Researcher: The target is a putative GTP-binding protein from Entamoeba.

Target sequence: MASRFKIVIMGDNDVGKSSILKRFVEDTWSDEKPENQFKGVYINKEITVNNHIIKFDIVDLAFDVEATASDFSGAKASIAVFDYSSPDTIQGVRSFIGFTNRFVSDDKFFTCIVGNKADLEKKVEESAIEAIKTSLNISKVYECSAKTGAGVKEMFEDIAKNLIERNAPVDNKKEKKAKKEKKKGCLLL

Starting binder sequence: MKTYEERYEEYKEEARKEKGEEFPEGALAMLFLKRERKRIKDPEEYAELSDRALDLFEKARKEKQ

Modelled complex:
């Protein structure tokens, strides 16, 4: 079975968005920054999760040029990236998610947060992450290092699982039964 | 002691001189918020500022449609 999902990745220029994508696509690291390699370009990557083929189309948004409604068109998820070693980047995640919410109203849309550079000293406090997670109703916060590779593959696999679940066909018979039981007033769902 | 609105308007004027009058309002809002993160220590104050800036961006976008 095969699915295609468009994903938007957002974050400050220095949080390592392009390095995460390079790790995911090539499984490599370079001391030379690949920051300009992926900005404004669709990145395609195919993975297999639980015998399901997933084709990702990833857009790296460049907010220092222009971001428009078309960048979010057809997107099923967004990834807001912060840098564990740079304290102010976690508050930037709040603004990127707020920006997304002005373009997206689909209740199946999956928004998640990624802390990159976890191999460095973590200067972003867990309480700050938890506050944003709670206030923005974010269910998934990932930790990774594009440099070591830790967590990158696992993150995209988990995103794929979430998107498969969120976009699974609804069983109309099961849905009708649930609505009937609500009308009786005997069950809470 | 400048208000948020005064700082935002000053930022927009400076940025449009450098980047052009047609530089997108959403990009201006996000760049302004990036600058303000370094000044604002209180997460709740930043959250309010972020929402206000994004609301101004959304209003401007709708007026151009």
């Amino acid at each position: 079975m095969a699915s295609r999902f468009k994903i938007v990745i957002m974050g400050d220029n220095d949080v390592g968005k392009s390095s995460i994508l390079k790790r995911f696509v090539e499984d490599t690291w370079s001391d030379e920054k690949p920051e300009n390699q992926f900005k404004g370009v669709y990145i395609n990557k195919e993975i297999t999760v639980n015998n399901h083929i997933i084709k990702f189309d990833i857009v790296d948004l460049a907010f220092d040029v222009e971001a428009t409604a078309s960048d979010f068109s057809g997107a099923k998820a967004s990834i807001a990236v912060f840098d564990y070693s740079s304290p102010d980047t976690i508050q930037g995640v709040r603004s990127f998610i707020g920006f997304t919410n002005r373009f997206v109203s689909d209740d199946k849309f999956f928004t998640c947060i990624v802390g990159n550079k976890a191999d460095l000293e973590k200067k972003v406090e867990e309480s700050a992450i938890e506050a944003i997670k709670t206030s923005l109703n974010i269910s998934k916060v990932y930790e990774c290092s594009a440099k070591t590779g830790a967590g990158v593959k696992e993150m995209f696999e988990d995103i794929a699982k979430n998107l498969i679940e969120r976009n699974a066909p609804v069983d109309n018979k099961k849905e009708k039964k649930a609505k009937k039981e609500k009308k009786k007033g005997c069950l809470l769902l | 002691m400048k208000t948020y609105e005064e700082r935002y308007e000053e930022y927009k004027e400076e940025a449009r001189k450098e980047k052009g009058e047609e530089f997108p309002e959403g990009a201006l809002a996000m760049l302004f918020l990036k600058r303000e993160r370094k000044r604002i220590k209180d997460p709740e104050e930043y959250a309010e500022l972020s929402d206000r800036a994004l609301d101004l961006f959304e209003k401007a976008r709708k007026e151009k449609q």

Modeller: Every structure here is modelled, so each effect on binding is a prediction rather than a measurement.

Researcher: The first mutant changes binder arginine 37 to histidine and phenylalanine 57 to methionine. Arg37, in helix 2, forms salt bridges with target Asp12 and Asp88, hydrogen-bonds to the Asp88 backbone and lies against Gln91 and Gly92. Phe57, in helix 3, rests on target Phe99 and Phe103. What happens?

Modeller: It scores far below the starting design, which remains our baseline, and has no reliable placement on the target. Histidine is shorter than arginine and mostly neutral, while methionine lacks an aromatic ring. Either loss could be responsible.

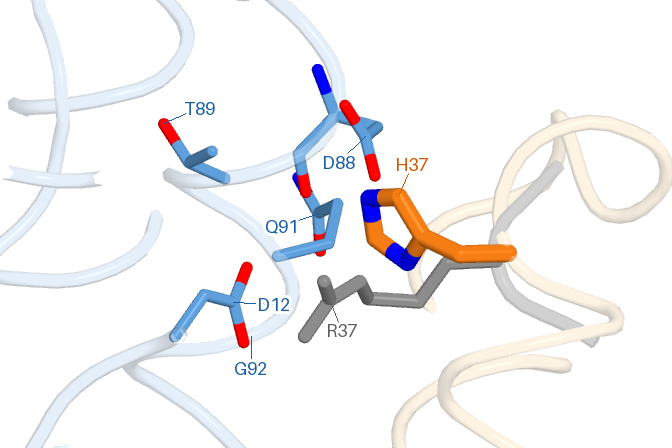
Arginine 37 to histidine, overlaid on the earlier pose near target Asp12 and Asp88, with the old side chain gray, the new one orange and target residues blue. The close-ups each come from a single predicted structure, whose polar contacts are dashed; the discussion ignores those that don't recur across predictions.

Researcher: What about methionine 30 to tryptophan with tyrosine 46 to threonine? Met30, in helix 2, nestles against target Phe63, Ser95, Phe96 and Phe99. Tyr46, in helix 3, touches target Gln91 and hydrogen-bonds to Ser95.

Modeller: The pair scores far below the baseline, and the complex is uncertain. Tryptophan may be too bulky for that aromatic patch, or threonine too short to reach Ser95.

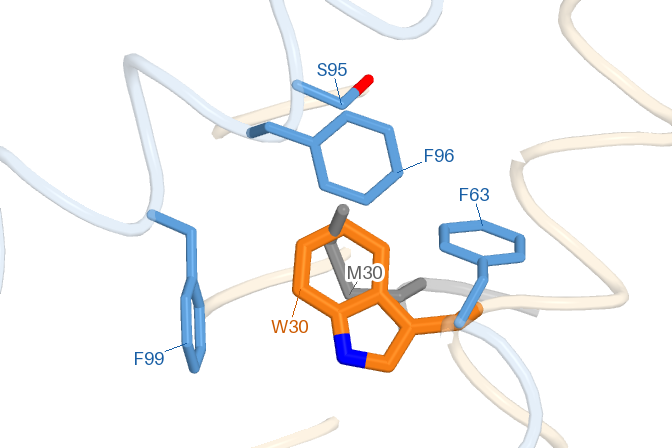
Methionine 30 to tryptophan, with target Phe63, Ser95, Phe96 and Phe99.

Researcher: In helix 3, take aspartate 51 to phenylalanine and aspartate 55 to leucine. Asp51 only grazes target Arg102, while Asp55 forms a salt bridge with it.

Modeller: That scores far below the baseline, with no dependable binding geometry. Removing both negative charges beside an arginine is a plausible cause, though their shares can't be separated.

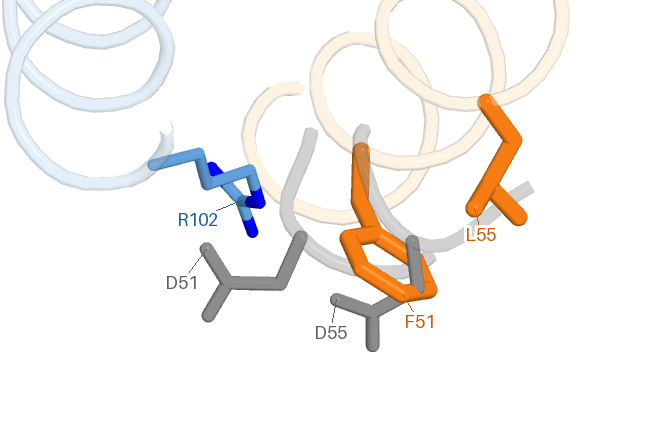
Aspartate 51 to phenylalanine and aspartate 55 to leucine, beside target Arg102.

Researcher: And leucine 33 to phenylalanine? Leu33, in helix 2, makes marginal contact with target Ser95.

Modeller: Alone, it scores far below the baseline and leaves the docking unresolved. So faint a contact doesn't explain that, but the ring might crowd the interface or the binder's own helices.

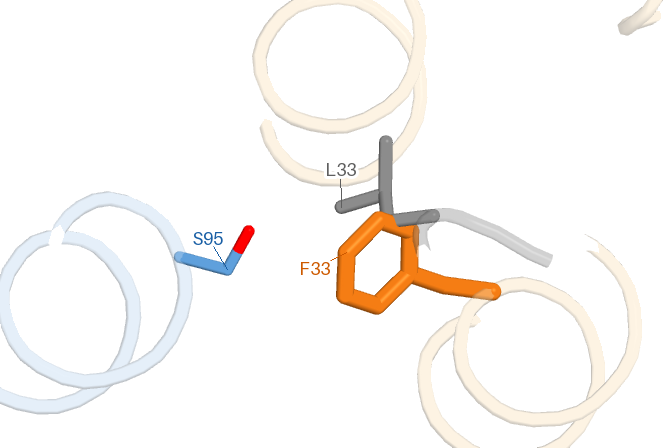
Leucine 33 to phenylalanine, near target Ser95.

Researcher: Suppose we combine arginine 37 to serine with tyrosine 46 to leucine. The old residues reach the target's Asp12 and Asp88, and its Gln91 and Ser95, respectively.

Modeller: Together they score far below the baseline, without a trustworthy complex. Serine can't form salt bridges and leucine has no hydroxyl, so polar anchoring probably suffers at both positions.

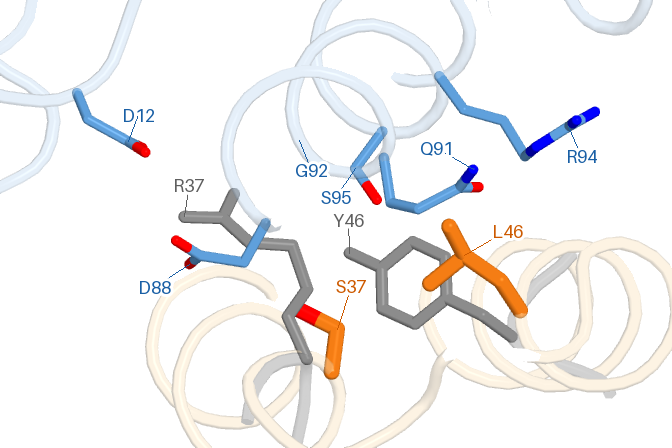
Arginine 37 to serine and tyrosine 46 to leucine, superimposed on the earlier pose near target Asp12, Asp88, Gln91 and Ser95.

Researcher: How does arginine 37 to phenylalanine fare by itself, replacing the partner of those target aspartates?

Modeller: It scores far below the baseline, and no convincing arrangement emerges. Here position 37 is isolated. This acidic spot seems to need a long, positive hydrogen-bond donor, which also fits the histidine and serine mutants.

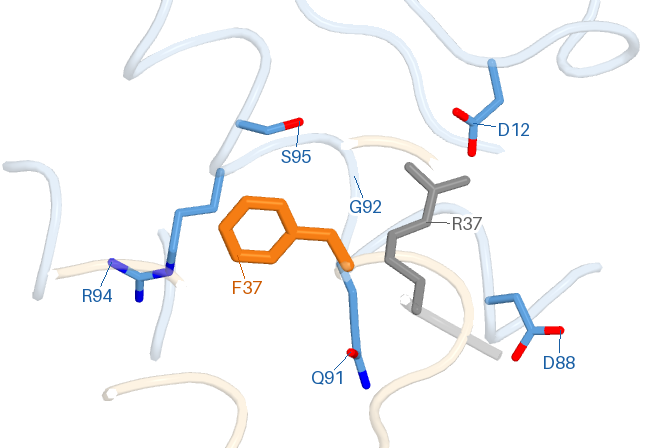
Arginine 37 to phenylalanine, with target Asp12, Asp88, Gln91 and Gly92.

Researcher: Consider arginine 16 to lysine with glycine 26 to serine. Arg16, in helix 1, has no consistent target contact, and Gly26, in helix 2, just brushes target Phe99.

Modeller: This mutant scores above the baseline, so both mutations carry forward. Lys16 still makes no lasting contact. Ser26 sits against target Phe63 and Phe99 and hydrogen-bonds to the backbone of Ala67. A small polar side chain could fill space there while securing the target loop, but neither mutation appears alone, so the credit stays with the pair.

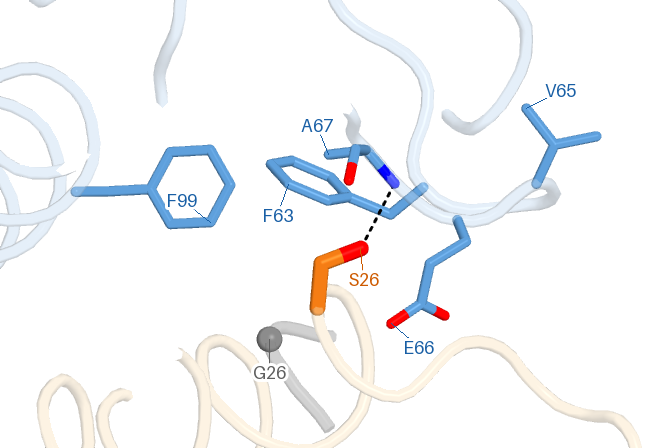
Glycine 26 to serine, among target Phe63, Ala67 and Phe99.

Researcher: On that baseline, what does methionine 30 to asparagine do? Met30 is the residue lying among target Phe63, Phe96 and Phe99.

Modeller: The mutant scores far below the baseline and can't be placed with confidence. A short polar amide probably suits those greasy rings poorly. Methionine is nonpolar and flexible enough to fit between them, a combination that tryptophan also lacks.

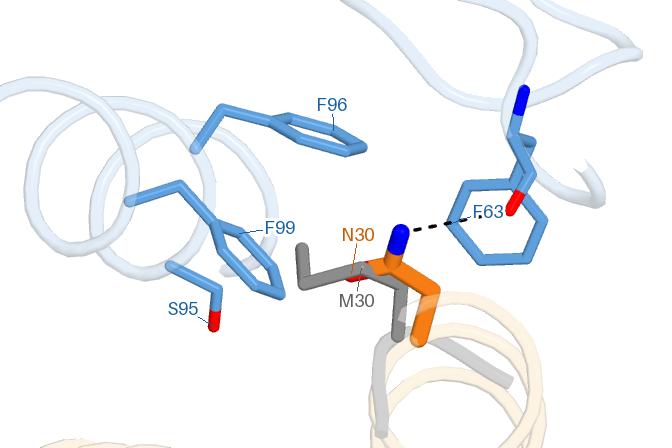
Methionine 30 to asparagine, facing target Phe63, Phe96 and Phe99.

Researcher: What of glutamate 58 to serine? Glu58, in helix 3, leans on target Arg102.

Modeller: It scores below the baseline. Ser58 hardly reaches Arg102, and losing both that contact and a nearby negative charge may account for the drop.

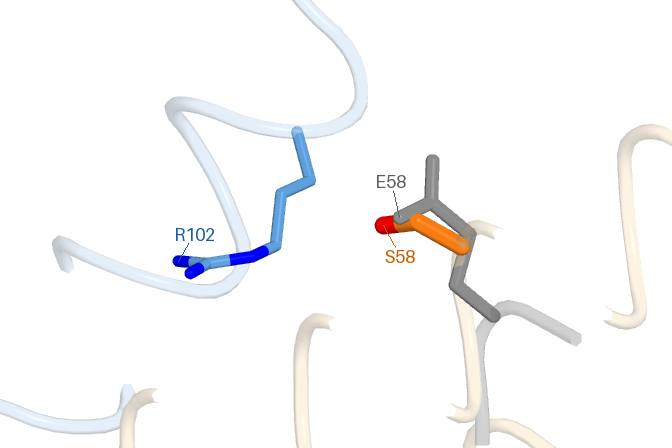
Glutamate 58 to serine, beside target Arg102.

Researcher: Take tyrosine 46 to histidine alone, at the position that meets target Gln91 and hydrogen-bonds to Ser95.

Modeller: Histidine scores far below the baseline, leaving the binding mode in doubt. It can hydrogen-bond, but like threonine and leucine it is shorter than tyrosine. The position appears to need a large ring with a hydroxyl at its tip.

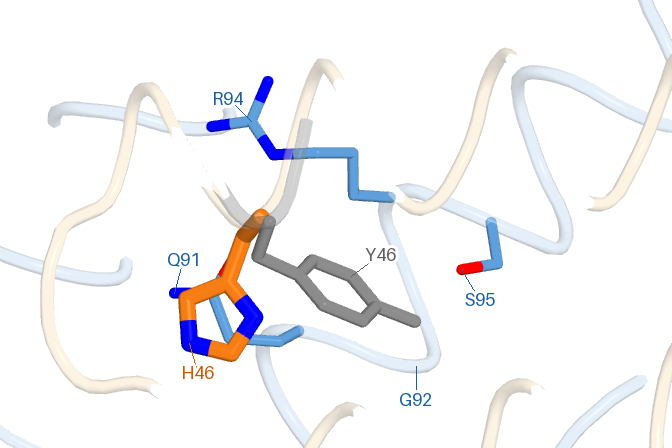
Tyrosine 46 to histidine, near target Gln91 and Ser95.

Researcher: And glutamate 58 to aspartate, again where the binder rests against target Arg102?

Modeller: Aspartate scores above the baseline and is kept. Asp58 still contacts Arg102, while elsewhere binder Lys34 loses touch with target Asp12. Alongside the serine result, this suggests that negative charge is useful here, although the contacts don't explain why the shorter acid is preferred.

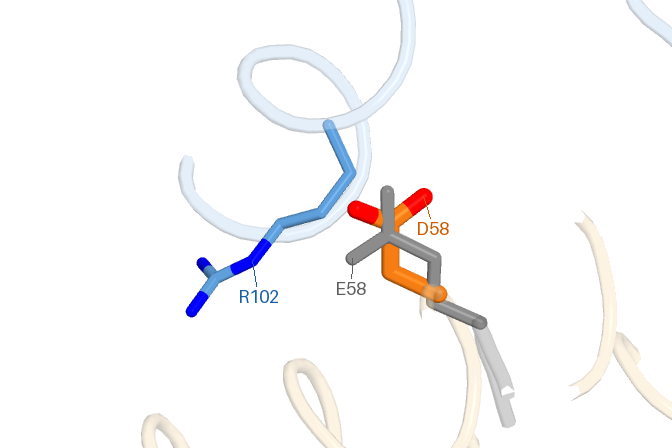
Glutamate 58 to aspartate, next to target Arg102.

Researcher: What happens with serine 50 to asparagine? Ser50, in helix 3, hydrogen-bonds to target Ser95.

Modeller: The result scores far below the baseline, with no well-defined complex. Asparagine is polar too, so its greater size or different bonding geometry may be the difficulty.

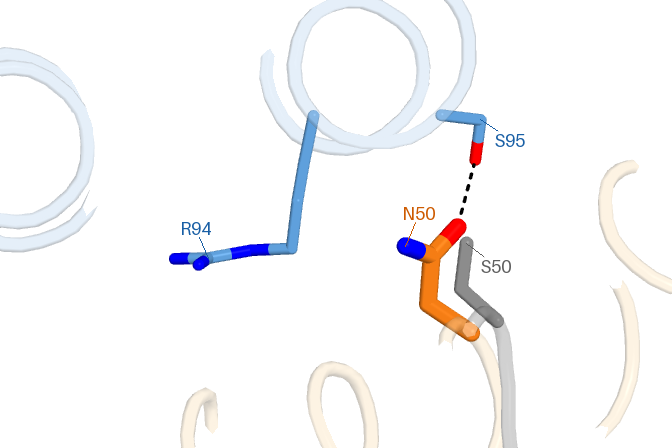
Serine 50 to asparagine, with target Arg94 and Ser95.

Researcher: Now pair alanine 27 to valine with aspartate 51 to glutamate. Ala27, in helix 2, touches target Phe63, and in this baseline Asp51 has a backbone hydrogen bond with target Arg102.

Modeller: The combination scores above the baseline and replaces it. Val27 contacts target Asp64 and Val65 as well as Phe63. Glu51 keeps the hydrogen bond and adds a salt bridge to Arg102. Meanwhile, binder Pro24 loses contact with target Val65, and binder Met30 with target Ser95. Fuller coverage of the loop, the longer acid's reach, or both could explain the gain.

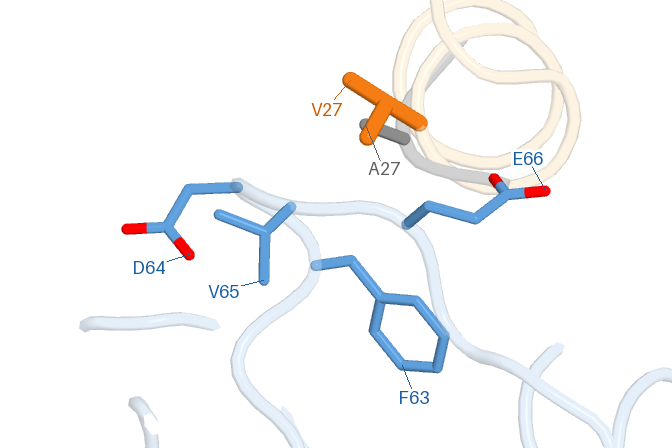
Alanine 27 to valine, against target Phe63, Asp64 and Val65.

Researcher: From there, how about glutamate 51 to glutamine with phenylalanine 57 to tyrosine? Glu51 has those bonds to target Arg102, and Phe57 lies on target Phe99 and Phe103.

Modeller: These score far below the baseline, and the model offers no credible docking. Glutamine gives up the charge needed for a salt bridge, while tyrosine brings a hydroxyl toward a nonpolar patch. Either might be costly.

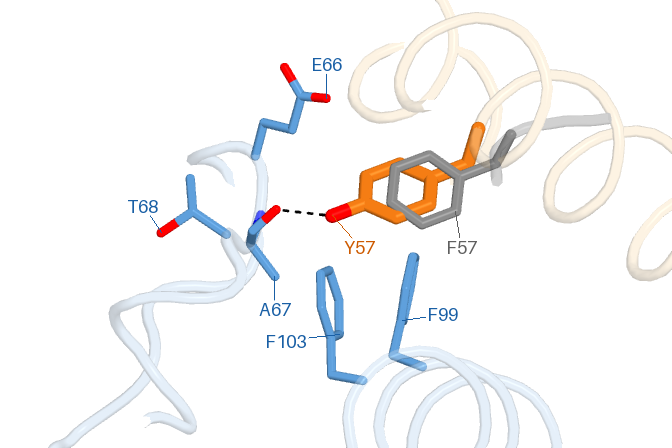
Phenylalanine 57 to tyrosine, near target Phe99 and Phe103.

Researcher: What does serine 50 to asparagine do on the present baseline, where Ser50 still hydrogen-bonds to target Ser95?

Modeller: Again it scores far below the baseline, though this time there is a structure to interpret. Asn50 hydrogen-bonds to target Ser95 and the Arg94 backbone and presses against both residues. Binder Tyr46 also gains contact with Arg94. The added contacts don't explain the drop, but both asparagine results are consistent with a spot best suited to a small side chain.

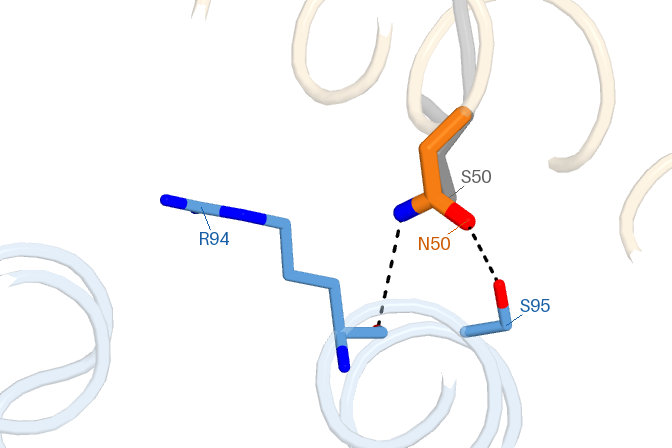
Serine 50 to asparagine, alongside target Arg94 and Ser95.

Researcher: And leucine 33 to isoleucine with leucine 54 to asparagine? Leu33 skims target Ser95, while Leu54, in helix 3, sits against target Gly98, Phe99 and Arg102.

Modeller: This one scores far below the baseline, its position on the target unsettled. Asparagine puts a polar group where leucine covered the target helix, and isoleucine's branching could disturb packing around position 33. The pair doesn't tell us which matters more.

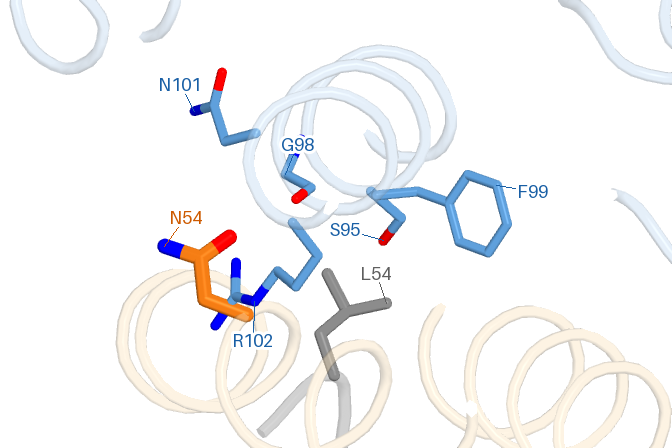
Leucine 54 to asparagine, laid over the earlier pose by target Gly98, Phe99 and Arg102.

Researcher: Which design is best overall?

Modeller: The one carrying Lys16, Ser26, Val27, Glu51 and Asp58. It scores far above the starting design, and its interface is predicted with confidence.

Its sequence is: MKTYEERYEEYKEEAKKEKGEEFPESVLAMLFLKRERKRIKDPEEYAELSERALDLFDKARKEKQ

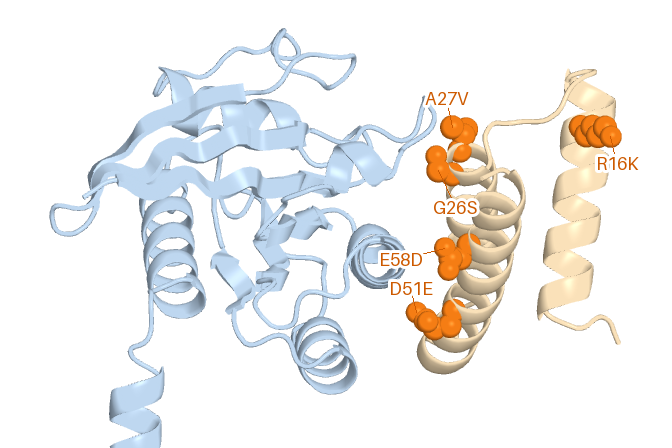
The whole final complex, with the target pale blue, the binder pale orange and side chains that differ from the start as orange spheres.

Researcher: What does this target want from a binder?

Modeller: The predictions favor a nonpolar centre bordered by well-placed polar groups. Binder Met30 meets target Phe63, Phe96 and Phe99, while binder Leu54 and Phe57 cover the stretch from target Gly98 to Phe103. At the target's Phe63 to Ala67 loop, the favored designs have a small hydrogen-bonding serine at binder position 26 and a compact valine at 27. The evidence for positions 26, 27, 54 and 57 comes only from paired mutations.

On one side, the models favor binder Arg37, which in the final design forms a salt bridge with target Asp12 and hydrogen-bonds to the Asp88 backbone. Nearby, target Ser95 is best served by the hydroxyls of a long Tyr46 and a small Ser50. On the other side, target Arg102 is best matched by acids at binder positions 51, 55 and 58, with binder Arg61 bonding to its backbone.

The predictions argue against removing those charges, putting polar groups on the aromatic patch, shortening Tyr46, or enlarging Leu33 or Ser50, even when a larger residue makes extra contacts.